# Tuning a nanobody against a RelE/ParE family toxin

The starting design was a 126-residue nanobody (VHH), modelled with its binding loops against several strands and a neighbouring loop and helix of a type II toxin-antitoxin system RelE/ParE family toxin. All structures and binding effects described here were predicted by computer, not measured in a lab.

Target sequence: MNWNIEYSKRANDFIEEHGIRERVRESIKNFILKITGLNINIDVKKLKGEWAGYYRIRKGKIRIILNPSIESKSIFVDVVDFRGNVYK

Starting nanobody: QVQLVESGGGLVQPGGSLRLSCAASGFTFTSNYIRSMGWFRQAPGQGLEAVAAIQLKGGYTYYADSVKGRFTISRDNSKNTLYLQMNSLRAEDTAVYYCAASRSLRGYEPDYADYWGQGTLVTVSS

Backbone model:
């Protein structure tokens, strides 16, 4: 896969703080495979409103919010956190 | 390299108005590199507070409850400049105001801000 993946400052910090970079990379790889035509089952939702054009991916307790561009083969990862394990 | 320069601060009486400007360089508002920009403030002896933010694509805005209806965030893409129009100013609005830019849509949170200006002082006093 020749996709460029970039992270927000906070997303990158969260990944480093929790040592989850490979788990995040694997989730993004599966997302890329799905949006490029492979029939794979992942927990993904297209977001609306102020997040239009973004997707939320869940894998275990990890939540990823990202913005893909198929045309430029790029992904911007805006949010990485743990779903429901902290406050609202 | 990204730079943010605030201007427009000063002394104003309660009930008055000021317009803050933040001149940006090193990116354009339409490039989708910086995705949100905003204004934060810090009063003497207080923590940093988000005041207002705008998503550069789509124009979604955030306002702190304390400024809703009085402050308006806007930008001029041709001048690469962000604005904060502050009306009906109160003593509690006295603070150093900072312009911030974020690669994230969550630029109303300081942990998501990637670039900061040096600040401009606003004093609201009789």
């Amino acid at each position: 896969m020749n996709w460029n993946i970039e992270y927000s400052k906070r997303a990158n910090d969260f990944i480093e703080e929790h040592g989850i970079r490979e788990r995040v990379r694997e989730s993004i790889k599966n997302f890329i495979l799905k949006i490029t035509g492979l029939n794979i089952n992942i927990d993904v939702k297209k977001l609306k409103g102020e997040w239009a054009g973004y997707y939320r991916i869940r894998k275990g307790k990890i939540r990823i919010i990202l913005n893909p561009s198929i045309e430029s083969k790029s992904i911007f990862v805006d949010v990485v956190d743990f779903r429901g394990n902290v406050y609202k | 390299q990204v730079q943010l320069v605030e201007s427009g601060g000063g002394l104003v009486q309660p009930g008055g108005s000021l317009r803050l400007s933040c001149a940006a360089s090193g990116f354009t508002f339409t490039s989708n590199y910086i995705r949100s920009m905003g204004w934060f403030r810090q009063a003497p002896g207080q923590g940093l507070e988000a005041v207002a933010a705008i998503q550069l694509k789509g124009g979604y805005t955030y306002y702190a409850d304390s400024v809703k209806g009085r402050f308006t965030i806007s930008r001029d893409n041709s001048k690469n400049t962000l604005y904060l129009q502050m009306n009906s100013l109160r003593a509690e609005d006295t603070a150093v105001y900072y312009c911030a830019a974020s690669r994230s849509l969550r630029g109303y949170e300081p942990d998501y801000a990637d670039y900061w200006g040096q600040g401009t002082l606003v004093t609201v006093s009789s």

Numbering runs sequentially along each chain and follows no antibody scheme. The nanobody's CDR3 supplied most of the interface. Its Arg103 formed a salt bridge with target Glu6 and lay against target Phe76, while Ser104 and the backbone of Leu105 hydrogen-bonded to target Asp78. The Leu105 side chain nestled against target Trp51 and Tyr54, Arg106 leaned on the same tryptophan, and Tyr112 met target Arg10. From CDR1, Arg35 reached target Phe76, and from CDR2, Tyr60 covered target Gly49 and Glu50. Every replacement below was made in the nanobody.

## Round 1: Arg35→Leu/Gln55→Asn

Arg35 had rested on target Phe76, and Gln55 in CDR2 had grazed target Glu50. The pair scored far below the starting design. No reliable binding pose emerged, so there were no new contacts to inspect, and either replacement could have been responsible.

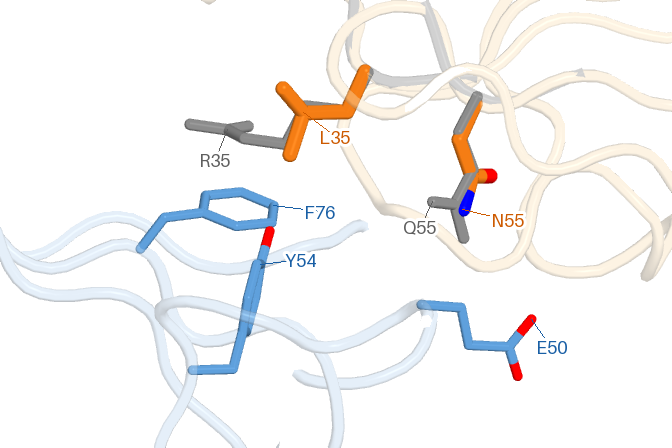
Arg35→Leu/Gln55→Asn overlaid on the earlier pose, with old side chains in gray, new ones in orange, and target Glu50, Tyr54 and Phe76 in blue. Dashes in these pictures mark polar contacts in a single prediction; the description keeps to bonds found in a majority of the models.

## Round 2: Ser104→Tyr

A large aromatic residue replaced the serine that hydrogen-bonded to target Asp78. This was expected to hurt badly, and the nanobody could no longer be placed with confidence. Tyrosine also has a hydroxyl, but probably carried it too far out to keep the bond, while crowding the target's strands.

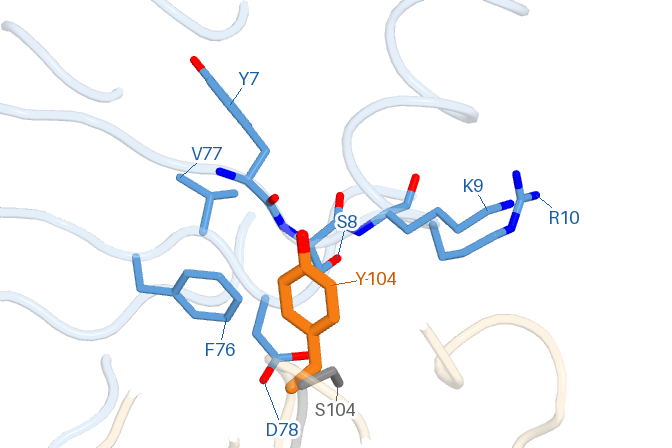
Ser104→Tyr overlaid on the earlier pose, near target Tyr7, Ser8, Phe76 and Asp78.

## Round 3: Gly58→Lys/Arg106→Ala

Gly58 in CDR2 had no lasting target contact, whereas Arg106 lay against target Trp51. By the score, the variant was far inferior to the start, and its pose was uncertain. Alanine may have been too short to cover the tryptophan ring, though the added lysine could also have contributed.

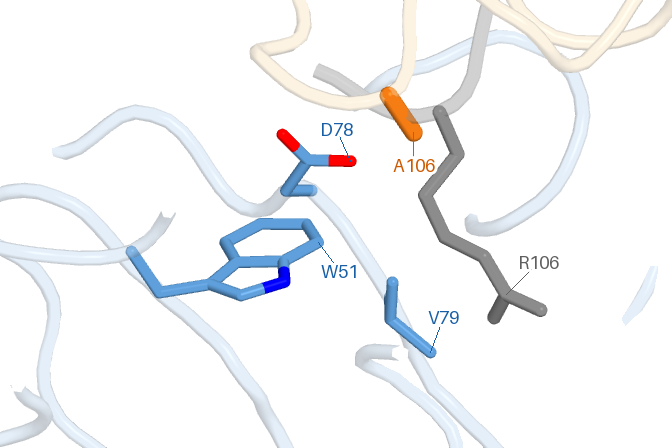
Arg106→Ala beside target Trp51, Asp78 and Val79.

## Round 4: Tyr112→Phe

This replacement removed the hydroxyl from the ring lying against target Arg10. It scored below the starting design. Phe112 still met Arg10, so the contacts did not explain the drop; perhaps the hydroxyl suited the polar surroundings.

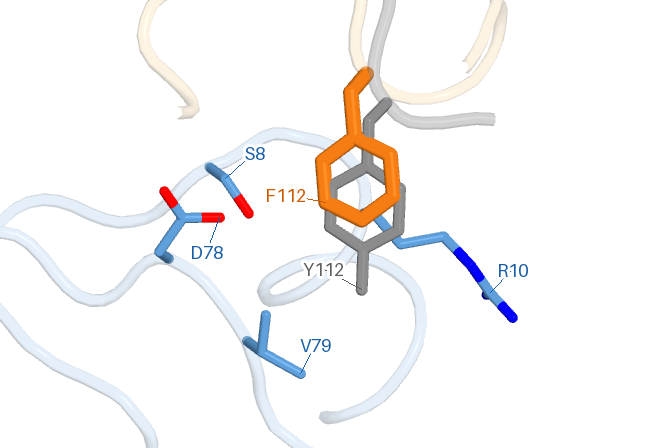
Tyr112→Phe with target Ser8, Arg10, Asp78 and Val79.

## Round 5: Arg35→Gly/Asp111→Glu

Arg35, a partner of target Phe76, lost its side chain, and Asp111, which brushed target Arg10, grew by one carbon. The result fell far below the start and gave no dependable pose. Losing the Phe76 contact was a plausible cause, but the two effects could not be separated.

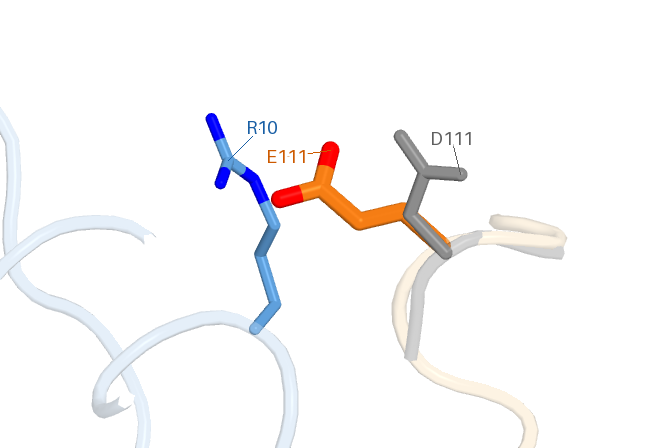
Asp111→Glu overlaid on the earlier pose, next to target Arg10.

## Round 6: Leu105→Phe

Leu105 had fitted against target Trp51 and Tyr54, with its backbone bonded to target Asp78. Phenylalanine proved far inferior by the score, leaving no convincing complex. Both side chains are hydrophobic, so shape was the likely problem: a rigid ring might not fit there without pulling the backbone away from Asp78.

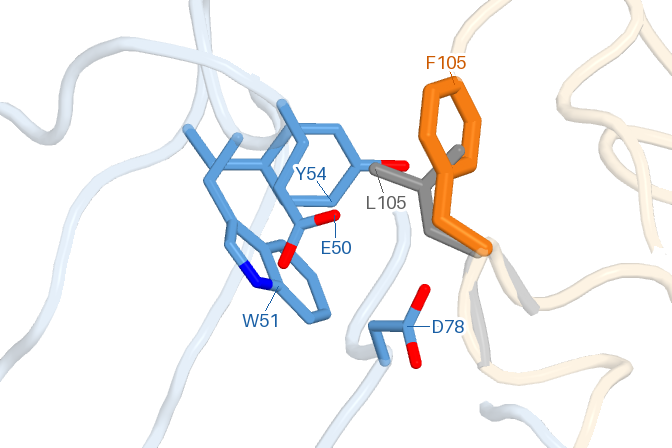
Leu105→Phe among target Glu50, Trp51, Tyr54 and Asp78.

## Round 7: Arg35→Asp/Leu105→Tyr

Both old side chains had met target aromatics, Arg35 at Phe76 and Leu105 at Trp51 and Tyr54. Together the replacements were expected to hurt severely. The pose was unresolved, and either the reversed charge or another ring at position 105 could have disrupted it.

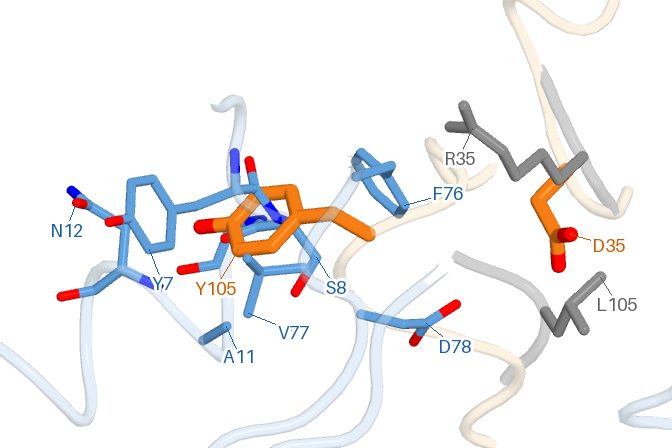
Arg35→Asp/Leu105→Tyr overlaid on the earlier pose, with target residues including Tyr7, Ser8, Phe76 and Asp78.

## Round 8: Tyr60→Thr

Threonine took the place of the ring spanning target Gly49 and Glu50. The variant scored far below the start, with no trustworthy placement. Glycine leaves a loop's backbone exposed for a flat ring to rest on, and the short, branched threonine probably could not cover that surface.

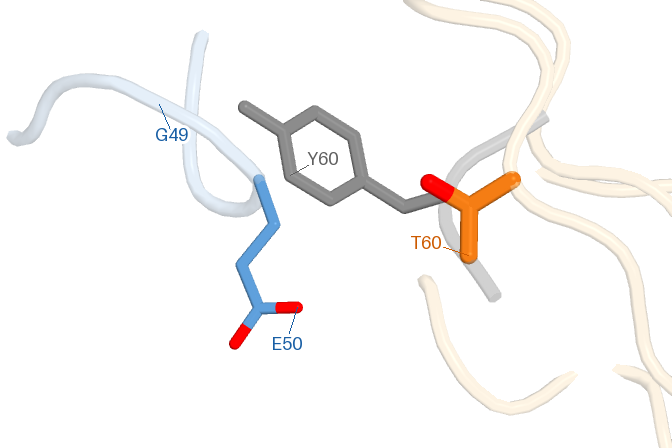
Tyr60→Thr facing target Gly49 and Glu50.

## Round 9: Tyr60→Phe/Glu109→Arg

Tyr60, over target Gly49 and Glu50, lost its hydroxyl, while Glu109, a CDR3 residue without a regular target partner, switched charge. This pair scored above the start and became the best design so far.

Phe60 stayed against target Glu50, Arg109 lightly touched target Tyr87, and the nanobody's unchanged Asp111 now settled against target Arg10. The ring at position 60 apparently sufficed without its hydroxyl, and CDR3 may have shifted favorably, but neither replacement could be credited alone.

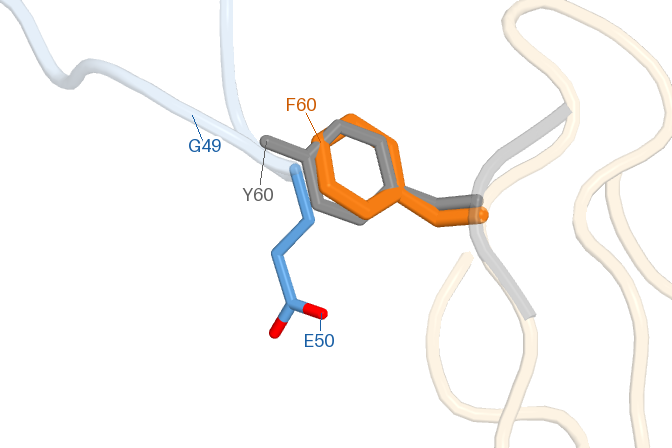
Tyr60→Phe facing target Gly49 and Glu50.

## Round 10: Gly58→Asn

On the round 9 design, asparagine replaced a glycine that had made no consistent contact with the target. The change was expected to help and was carried forward. Asn58 hydrogen-bonded to the backbone of target Glu50, probably adding a second anchor on the loop that Phe60 already held.

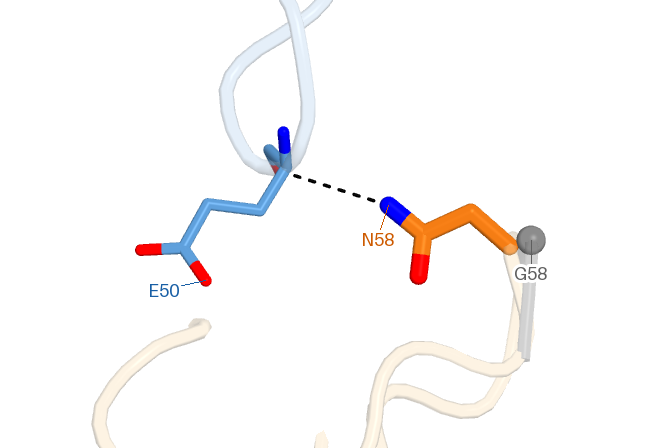
Gly58→Asn beside target Glu50.

## Round 11: Leu105→Trp/Asp114→Gln

Leu105 had sat against target Trp51 and Tyr54, while Asp114 only skimmed target Lys9. The combination scored far below the round 10 design and lacked a credible pose. Tryptophan's bulk was the likelier cause, given the result with phenylalanine, although Gln114 could not be ruled out.

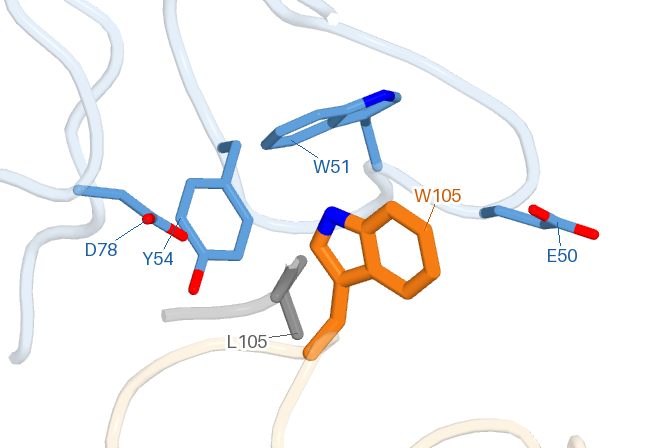
Leu105→Trp among target Glu50, Trp51, Tyr54 and Asp78.

## Round 12: Phe60→Tyr/Arg106→Leu

In the best design so far, Phe60 covered target Gly49 and Glu50, and Arg106 lay along target Trp51 and Val79 while hydrogen-bonding to the backbone of target Lys88. Replacing both gave an inferior design by the score.

Tyr60 retained only Glu50, and Leu106 only Trp51. Leucine's side chain cannot donate a hydrogen bond, which may have mattered, but this round did not separate that from the restored hydroxyl.

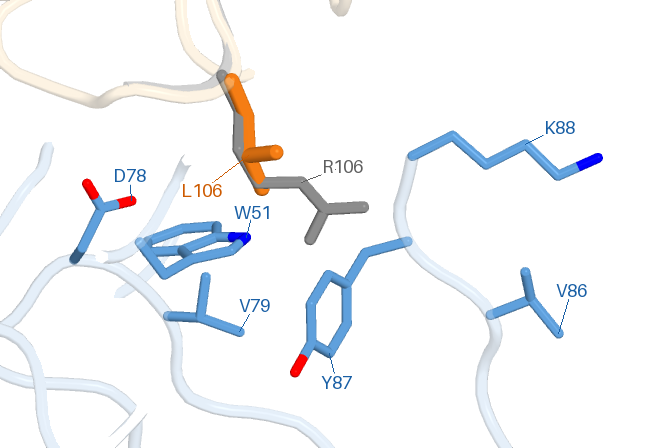
Arg106→Leu with target Trp51, Asp78, Val79, Val86, Tyr87 and Lys88.

## Round 13: Pro110→Ala

Pro110 in CDR3 had no persistent contact with the target. Alanine scored about level with it, and the round 10 design was retained. Ala110 did not engage the target either, and the loop seemed not to depend on proline's rigidity.

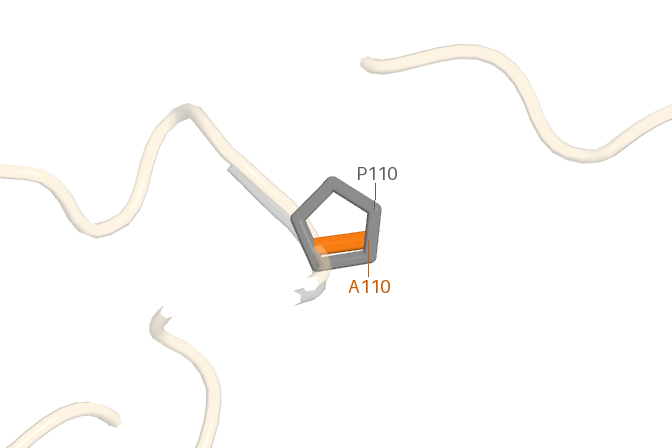
Pro110→Ala, with no target residue near enough to be drawn.

## Round 14: Ser104→Leu/Tyr108→Trp

Ser104 had bonded to target Asp78, and Tyr108 had made glancing contact with target Lys88. This variant was far inferior by the score to the best design so far, with no well-defined complex. As in round 2, a bulky residue at position 104 probably cost the hydrogen bond, though the tryptophan's share was unknown.

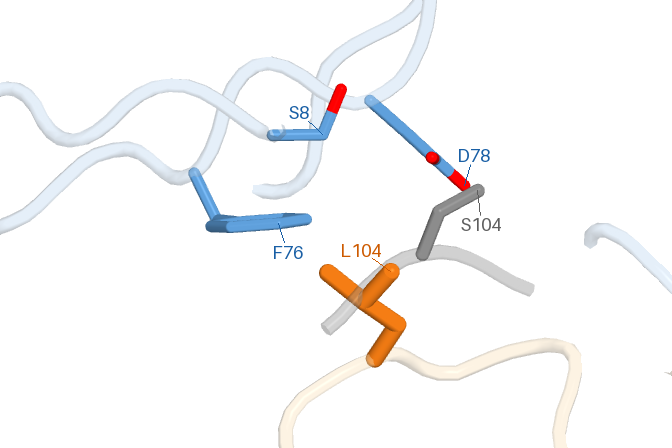
Ser104→Leu near target Ser8, Phe76 and Asp78.

## Round 15: Arg35→Gln

The arginine on target Phe76 was exchanged for a shorter, neutral, polar residue. That alone was expected to hurt greatly, and no reliable pose remained. Arginine's reach, or the attraction between its flat, positively charged end and an aromatic ring, may have been what the site required.

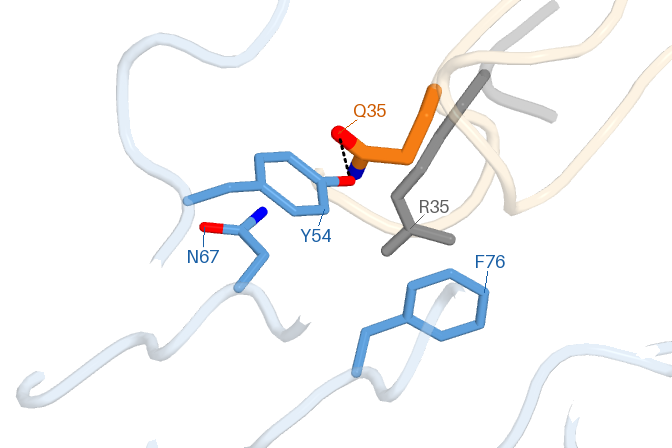
Arg35→Gln with target Tyr54, Asn67 and Phe76.

## Round 16: Leu105→Val/Asp114→Asn

Leu105, against target Trp51 and Tyr54, was shortened, and Asp114, at the fringe of target Lys9, lost its charge. The pair scored far below the best design so far and could not be placed convincingly. Valine may have fallen short of the aromatic rings. However, both this round and round 11 removed the charge at position 114, which remained an alternative explanation.

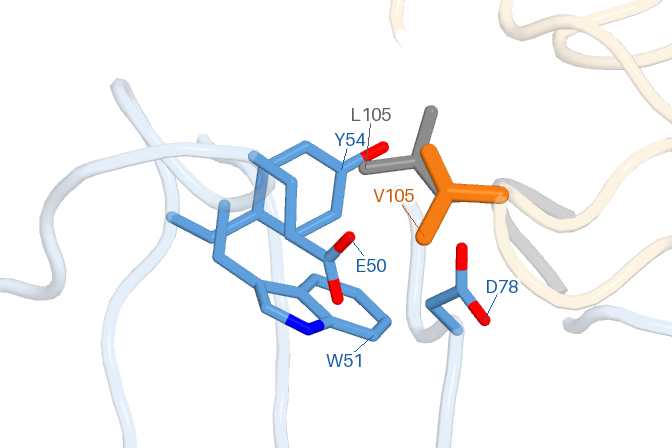
Leu105→Val overlaid on the earlier pose, among target Glu50, Trp51, Tyr54 and Asp78.

## Round 17: Arg106→Leu

Arg106, which touched target Trp51 and Val79 and bonded to the target's Lys88 backbone, was now replaced with Phe60 left intact. The variant scored below the best design so far. Leu106 again kept only Trp51, suggesting that a hydrophobic side chain could mimic arginine's stalk but not its reach or polar tip. This replacement could therefore have accounted for the decline in round 12.

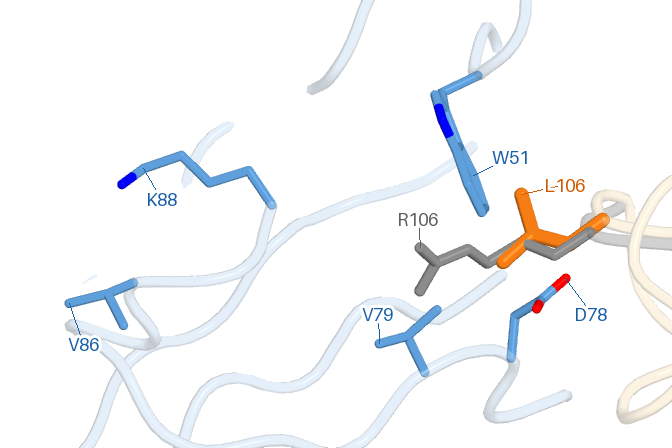
Arg106→Leu with target Trp51, Asp78, Val79, Val86 and Lys88.

## Round 18: Ala113→Ile

Ala113 in CDR3 had just brushed target Lys9. Isoleucine was superior by the score, making this the best design so far. Its contact with Lys9 remained marginal, so the interface offered no clear explanation; the larger side chain might have steadied the loop itself.

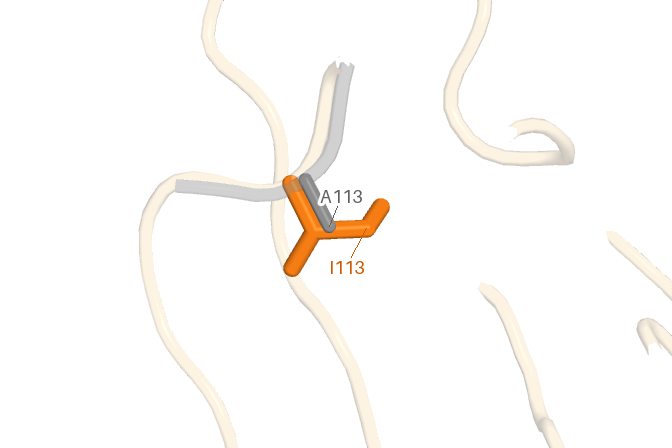
Ala113→Ile, with no target residue close enough to appear.

## Round 19: Arg35→Leu

On the round 18 design, leucine replaced the arginine resting on target Phe76. It scored far below that design and yielded no dependable pose. Hydrophobic character alone was apparently no substitute for arginine, and this replacement could have explained round 1 without any effect from Asn55.

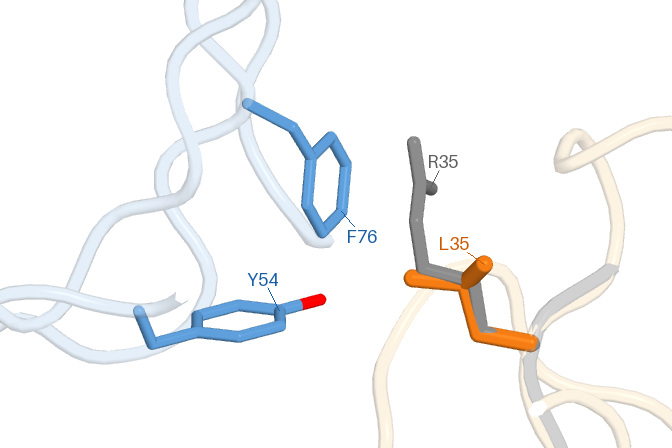
Arg35→Leu overlaid on the earlier pose, beside target Tyr54 and Phe76.

## The final design

The round 18 design was the best overall. It carried Gly58→Asn/Tyr60→Phe/Glu109→Arg/Ala113→Ile and scored far above the start.

Final nanobody: QVQLVESGGGLVQPGGSLRLSCAASGFTFTSNYIRSMGWFRQAPGQGLEAVAAIQLKNGFTYYADSVKGRFTISRDNSKNTLYLQMNSLRAEDTAVYYCAASRSLRGYRPDYIDYWGQGTLVTVSS

Its confidently predicted interface kept the original core and added the bond from Asn58 to the target's Glu50 backbone. Nanobody Asp111 formed a salt bridge with target Arg10, and Tyr112 touched target Ser8 as well as Arg10. Two details called for caution: Arg109 sat near the like charge of target Arg10, and Arg106 held only target Trp51, making its earlier Val79 and Lys88 contacts less certain.

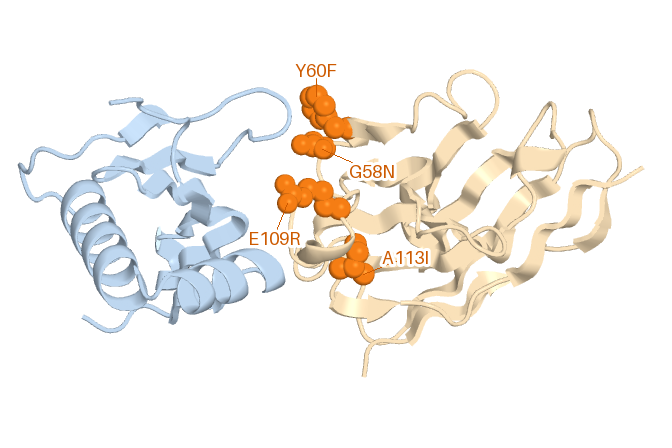
The whole final complex, with the target in pale blue, the nanobody in pale orange, and side chains that differ from the start as orange spheres.

## What this target wants from a binder

The predictions favored keeping the nanobody's core intact: arginine at 35 against target Phe76, a small hydrogen-bonding serine at 104 for target Asp78, and leucine at 105 against target Trp51 and Tyr54. Each position had a single replacement that scored far lower. Arg103 also belonged to this core through target Glu6 and Phe76, but was never varied.

Around the core, they favored an aromatic ring at 60 and asparagine at 58 for the target's Gly49–Glu50 loop, arginine at 106 on target Trp51, and tyrosine at 112, with Asp111 nearby, at target Arg10. The predicted gains came from the edges of the site, including isoleucine at 113, while Arg109 was only ever introduced together with Phe60.

The changes to avoid, by these predictions, were giving up the arginine at 35 or 106, adding bulk at 104, putting a ring at 105, removing the ring at 60 and dropping the hydroxyl at 112.